# Side-chain changes in a minibinder against a cupin protein

The target was a bacterial cupin type-2 domain-containing protein.

Target sequence: MDVKTFLFTDDGSIPNHPDYPALLYRGVFDDPSGMRETFAHNEWTNSWVNGVFDYHHYHSNTHEVLGVLQGEATLQLGGTNGDLVRVRLGDVLVLPAGTGHRRIEMSEDFQVVGAYPDGRDYDTLTGKTEERPDNVKRIEQVDKPKFDPVFGTTGPLHEEWTKEETL

Starting binder sequence: HEELYRKLDKVKNIKELIGFLEDVLANPEKYGMSDEVVGHFKDALSGARMLDRGGQGDPGSFKHAKKHARVLISFI

The two are predicted to dock like this:
């Protein structure tokens, strides 16, 4: 399984997460049909199935996992100057609170499942000035989830989602 | 656009959400919508139709689609 990490800085509109990278688990599911249930087993719930919207947005009060159920797409992560990332069936994208994302291009059948640690009721913000400074404060207060959405007590989330501490 | 927010708040399922989006798109000049905003609404409508066809109108997916429609009103 191939894991990519993307650490973004606050771009003045989209805050992103100062400590946690976005994680892309390439091809982690051969068969996506169990994806929603796997996320729920790891306590990532309050789930939905849809596309990824074509405007930049982020969630300030929770982390998010997206699993690709069908098709493929190009997503932009981290704001307007962020990275273009190709995703396809069987991929899993783990987004820290604050991480900007939007869909640039997609196949006609593109669908993802989205879910949230402990089934949190998520906000949706778009980078407007009046969202600050409360948005940044909320992002800083979102706890690290107990479980990786795919691997549970192990997996890349536990290795990559750390905060730098004074030595 | 309090009227649109109130209409959206009354939407109860994916078929009604489709109707809401279609009604907005039937009269874009009424709401002063730019081409970009029209494009976002068309994308949302396409997504809602896909949910309806695929039987993905479960409560979580409907809630997600409705939340995004609410964001689109804020672009008008």
């Amino acid at each position: 399984m191939d894991v990519k990490t993307f650490l973004f800085t606050d771009d003045g509109s989209i805050p992103n997460h100062p400590d946690y990278p976005a994680l892309l688990y390439r091809g982690v599911f051969d068969d996506p049909s169990g994806m929603r249930e796997t996320f729920a087993h790891n306590e990532w719930t309050n789930s939905w199935v849809n596309g990824v919207f074509d405007y930049h947005h982020y969630h300030s009060n929770t982390h998010e996992v997206l699993g690709v159920l069908q098709g493929e797409a190009t997503l932009q992560l981290g704001g307007t100057n962020g990275d273009l990332v190709r995703v396809r069936l069987g991929d899993v994208l783990v987004l820290p609170a604050g991480t900007g994302h939007r869909r640039i291009e997609m196949s006609e059948d593109f669908q993802v499942v989205g879910a949230y640690p402990d089934g949190r009721d998520y906000d949706t913000l778009t980078g407007k000035t009046e969202e600050r400074p409360d948005n940044v404060k909320r992002i800083e207060q979102v706890d690290k989830p107990k479980f990786d959405p795919v691997f549970g007590t192990t997996g890349p989330l536990h290795e990559e989602w750390t905060k730098e501490e004074t030595l | 656009h309090e009227e649109l927010y109130r209409k959206l708040d009354k939407v109860k399922n994916i078929k009604e959400l489709i109707g809401f989006l279609e009604d907005v798109l039937a009269n874009p000049e009424k709401y002063g919508m730019s081409d970009e905003v029209v494009g976002h609404f068309k994308d949302a409508l396409s997504g809602a139709r896909m949910l309806d066809r695929g039987g993905q109108g479960d409560p979580g997916s409907f809630k997600h689609a409705k939340k995004h429609a609410r964001v689109l009103i804020s672009f008008i």

None of these binders was made or assayed, so all structures and binding effects are computed predictions.

## Binder helix 4 and its neighbours

The first design carried H68->N, replacing a binder histidine that lay against target F53 and hydrogen-bonded to target Y55. The change pushed predicted binding upward and was carried forward. Asparagine kept both interactions, while binder H64 lost a hydrogen bond to target N50, so the contacts did not explain the gain.

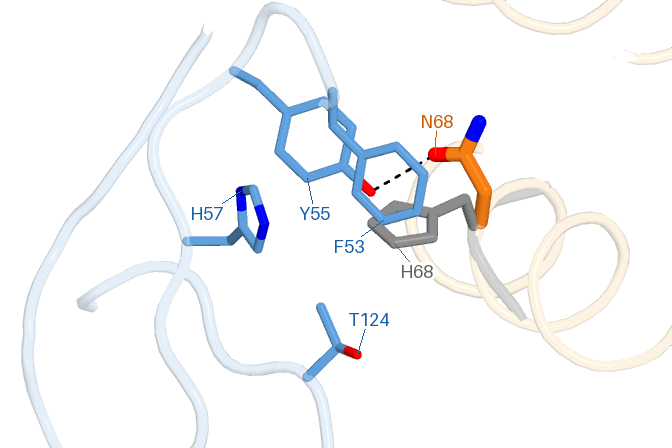
H68->N beside target F53 and Y55, with the old side chain gray, the new one orange and target residues blue. Throughout, dashed lines are the polar contacts of just the one model drawn; the discussion ignores those that don't recur across predictions.

K63->S replaced a lysine that formed a salt bridge with target D121. Introduced into the best design so far, it was neutral for predicted binding and was not kept. Serine made no lasting target contact, suggesting that the bridge contributed little.

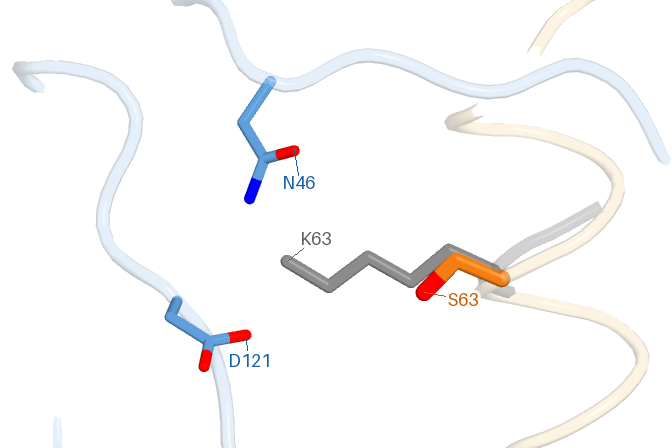
K63->S with target N46 and D121.

In M50->L/S61->E/V71->T, the original methionine touched target Q111, the serine met target W48 and hydrogen-bonded to the V49 backbone, and the valine rested on target Y55 and T124. Together, the changes probably left the modelled binder holding less tightly, and they were dropped. Glutamate kept the serine's contacts and paired with target R36, but leucine lost target Q111 and threonine lost target T124. Reduced packing may have outweighed the new salt bridge.

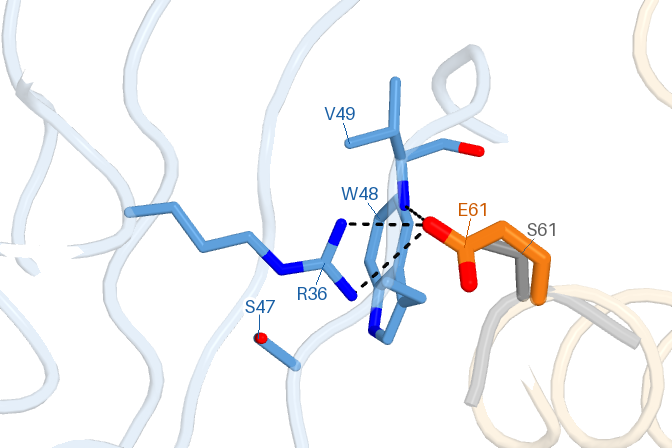
S61->E with target R36, W48 and V49.

L51->I/S61->R/F75->I altered the same serine, a leucine that grazed target V49 and N50, and a phenylalanine lying against target Y55 and T126. With these changes applied, predicted binding was greatly reduced, and the set was discarded. Arginine kept the backbone hydrogen bond but lost target W48, and both isoleucines only brushed the target. Poorer packing at binder positions 61 and 75 was a plausible cause, although neither change was isolated.

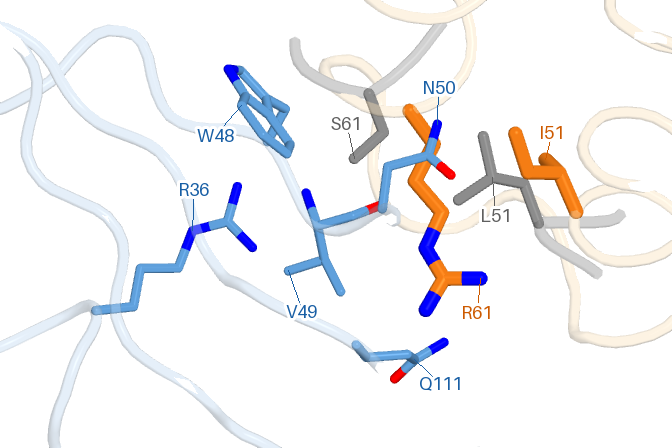
S61->R and L51->I with target W48, V49 and N50.

K67->I removed a lysine that bridged to target D121, leaned on target Y122 and hydrogen-bonded to that tyrosine's backbone. Once it was introduced, the binder was predicted to bind more tightly, and this became the best design so far. Isoleucine retained only the packing against target Y122; elsewhere, binder M50 reached target D109 and binder H64 regained its bond to target N50. A branched hydrocarbon may have suited this aromatic surface because it costs less to remove from water than a charged group.

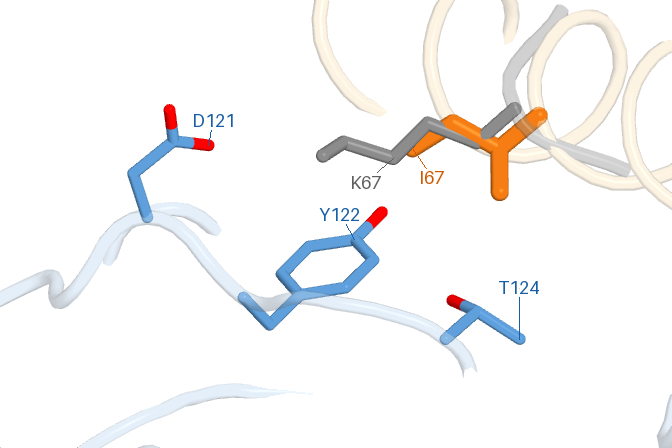
K67->I with target D121, Y122 and T124.

## Around target N50 to Y55

D43->N changed a helix 3 aspartate that paired with target R103 but also sat against the like-charged target D54. It moved predicted binding essentially nowhere and was not retained. Asparagine hydrogen-bonded to target D54 and gave up the salt bridge, so relief of repulsion may have balanced the lost attraction.

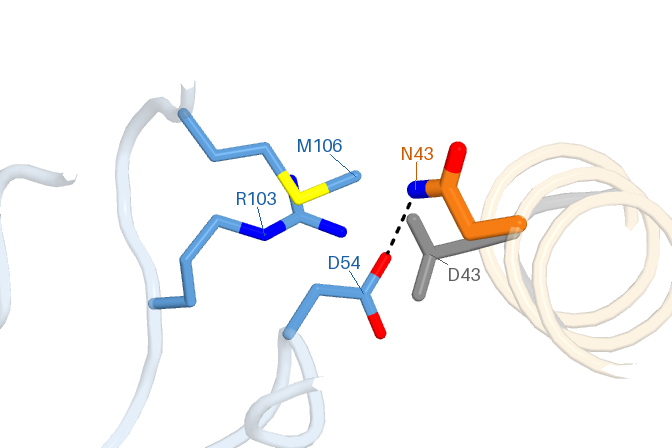
D43->N with target D54 and R103.

N68->L replaced the asparagine that touched target F53 and hydrogen-bonded to target Y55. In this binder it was a large setback for predicted binding, and asparagine stayed. Leucine contacted both rings without a hydrogen bond, and binder H40 lost contact with target Y55. Despite its aromatic surroundings, the site appeared to need a polar group.

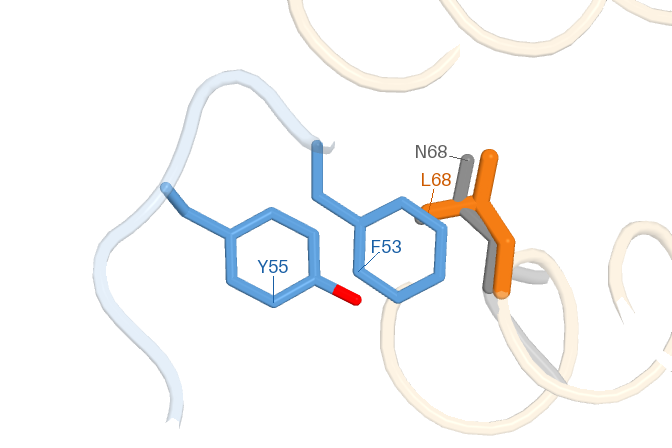
N68->L with target F53 and Y55.

G47->F placed a ring where a helix 3 glycine had scarcely reached target N50. The model had the binder holding about as tightly as before, and glycine was kept. Phenylalanine covered target N50, G51 and M106, while binder H64 traded its hydrogen bond with target N50 for one with target Y122, and binder M50 lost target D109. These gains and losses may have cancelled.

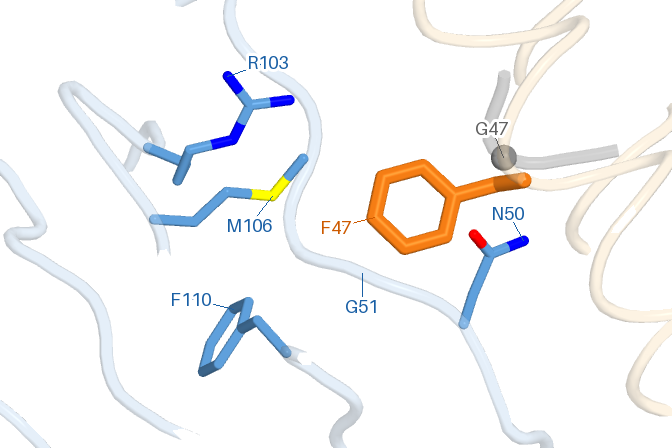
G47->F with target N50, G51 and M106.

N68->Y again replaced the asparagine beside target F53 and Y55. With tyrosine in place, computed binding fell sharply, and the change was rejected. The ring touched both target aromatics but hydrogen-bonded to target D54 instead of Y55, and binder H40 again lost its Y55 contact. Polarity alone seemed insufficient: the side chain probably had to fit and bond to target Y55 itself.

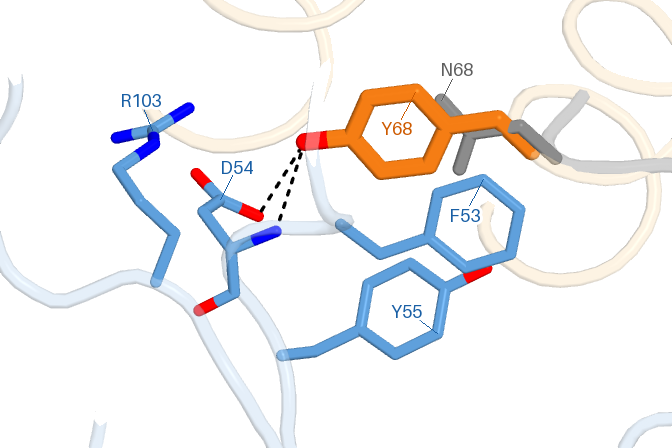
N68->Y with target F53, D54 and Y55.

## The aromatic surface and its polar borders

M50->I/K63->R/L72->R changed the methionine on target D109 and Q111, the lysine paired with target D121, and a leucine on target Y55. Once all three were introduced, the design became a much weaker binder in prediction and was set aside. Binder I50 only grazed target Q111, binder R63 kept the bridge, and binder R72 paired with target D54 while still touching Y55. Lost methionine packing or a bulky charge beside target Y55 could have been responsible.

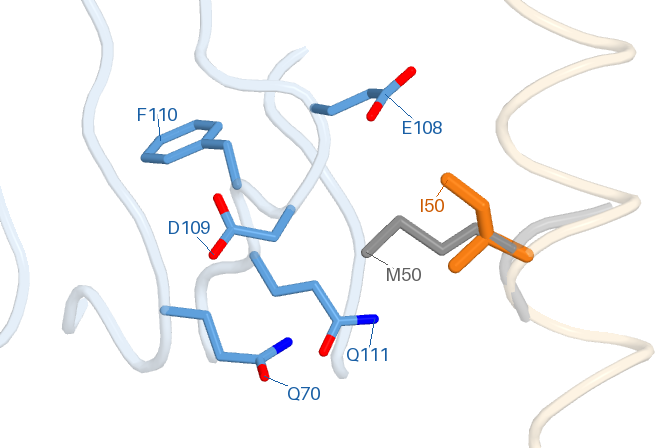
M50->I with target D109 and Q111.

H64->M replaced a histidine nestled among target W48, N50 and F53 and hydrogen-bonded to N50. It pushed predicted binding downward, so histidine remained. Methionine touched the same residues without the hydrogen bond, suggesting that the ring's polarity or flat shape mattered.

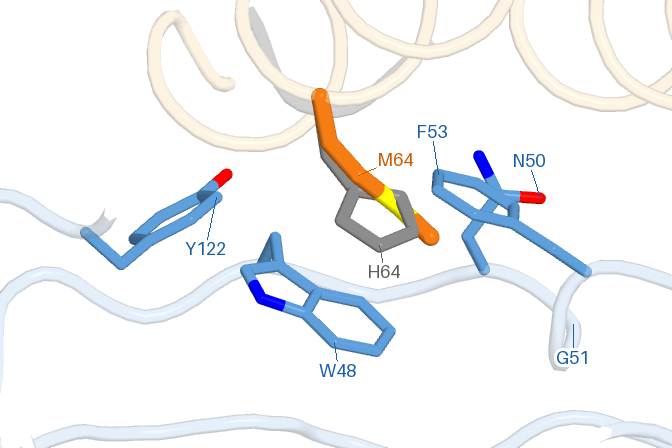
H64->M with target W48, N50 and F53.

K63->R, now alone, replaced the lysine paired with target D121. In the best design so far it was a neutral change for modelled binding and was not adopted. Here arginine hydrogen-bonded to target N46 instead. The bridge again looked dispensable, and the earlier triple's loss more likely involved binder position 50 or 72.

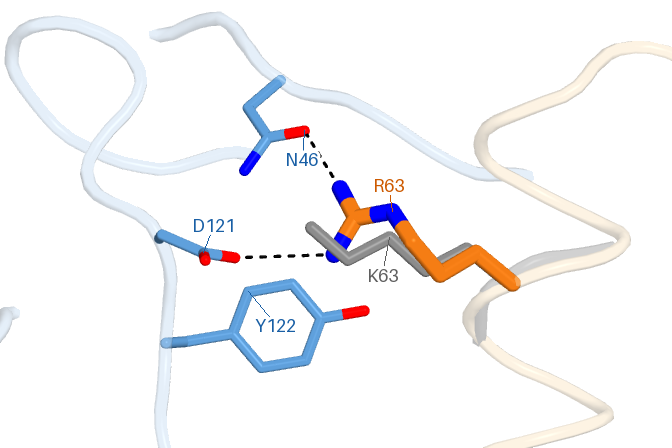
K63->R with target N46 and D121.

G54->K/N68->H/L72->T changed a helix 3 glycine with no stable target contact, the asparagine at target F53 and Y55, and the leucine on target Y55. The set left the binder with tighter expected binding, and all three changes were carried forward. Binder K54 hydrogen-bonded to target Q70, and binder T72 only skimmed target Y55. The restored histidine lay against both target rings and bonded to Y55 through its side chain and its backbone, while binder I67 gained target F53 and T124. Since asparagine had earlier outperformed histidine, the preference may have depended on neighbours, such as a smaller residue at binder position 72, but no single change could be credited.

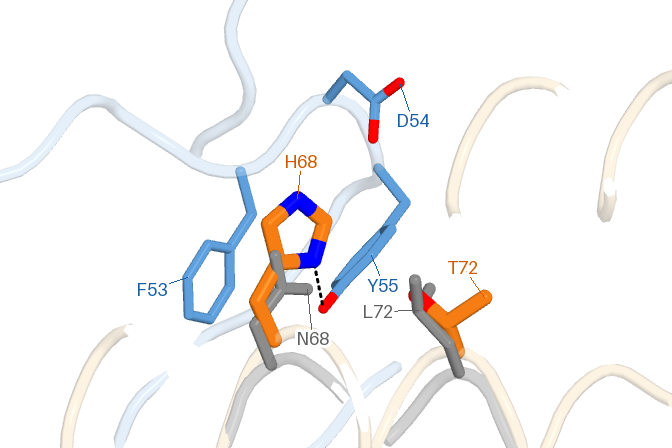
N68->H and L72->T with target F53, D54 and Y55.

T72->I replaced the threonine that skimmed target Y55. With it applied, predicted binding was maintained, and threonine stayed. Isoleucine restored packing against that tyrosine, which apparently added little from this position.

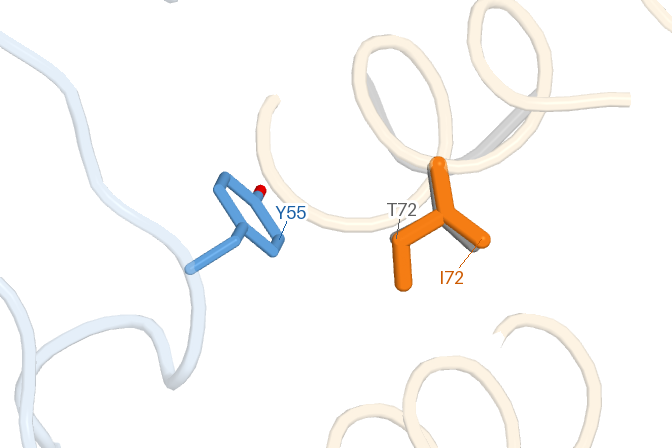
T72->I with target Y55.

F75->L exchanged the ring lying on target Y55 and T126 for a smaller aliphatic group. The design became neither a tighter nor a weaker binder in the model and was not kept. Leucine held target Y55 but lost T126, suggesting that the tyrosine contact mattered more.

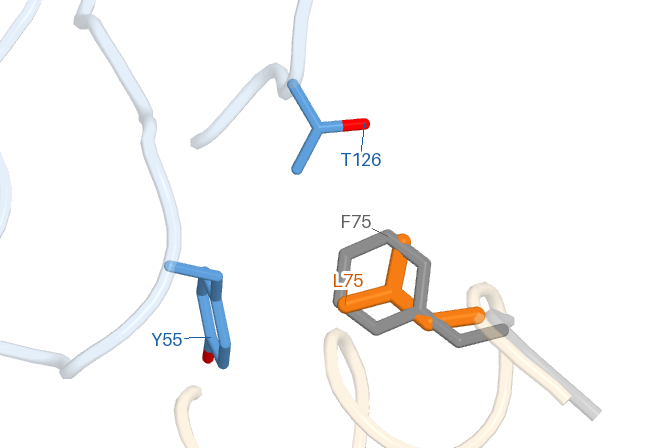
F75->L with target Y55 and T126.

G60->F replaced a helix 4 glycine in marginal contact with target S47 and W48. Predicted binding basically did not move, and glycine remained. The ring settled against target N46 and W48, and the contacts did not explain why this brought no benefit.

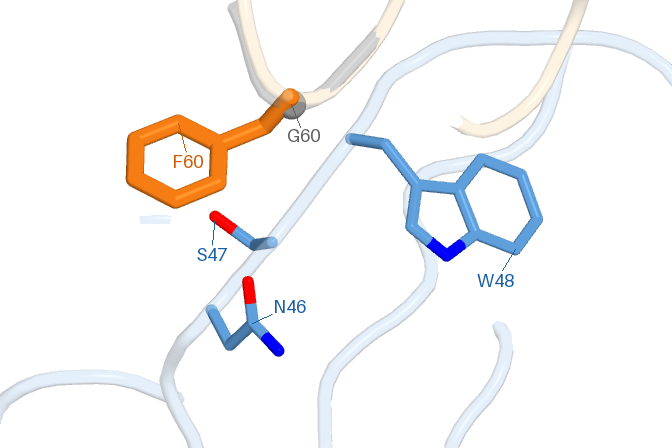
G60->F with target N46, S47 and W48.

## The interface as a whole

The best design overall differed from the start by G54->K/K67->I/L72->T, with binder position 68 back at histidine. It was predicted to bind far better than the start, and its interface was modelled with confidence.

Final binder sequence: HEELYRKLDKVKNIKELIGFLEDVLANPEKYGMSDEVVGHFKDALSGARMLDRKGQGDPGSFKHAKIHARVTISFI

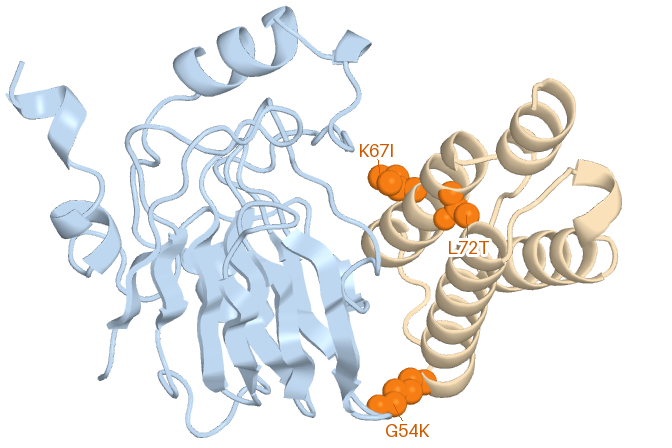
The final complex, with the target pale blue, the binder pale orange and side chains that differ from the start as orange spheres.

The predictions favored a binder whose helix 4 covered target W48, F53, Y55 and Y122 with both polar and nonpolar side chains. On the binder, this meant histidine at 64, hydrophobic isoleucine at 67, and a compact partner at 68 that hydrogen-bonded to target Y55, either asparagine or histidine according to context. Position 75 accepted phenylalanine or leucine, and 72 threonine or isoleucine. Binder M50, S61 and V71 seemed worth preserving and K54 worth including, although each was varied only alongside other changes.

Extra aromatic bulk at binder positions 47 and 60 brought no predicted gain, and charge at 43 and 63 mattered little. The predictions argued against leucine or tyrosine at 68, methionine at 64 and, less certainly, arginine at 72.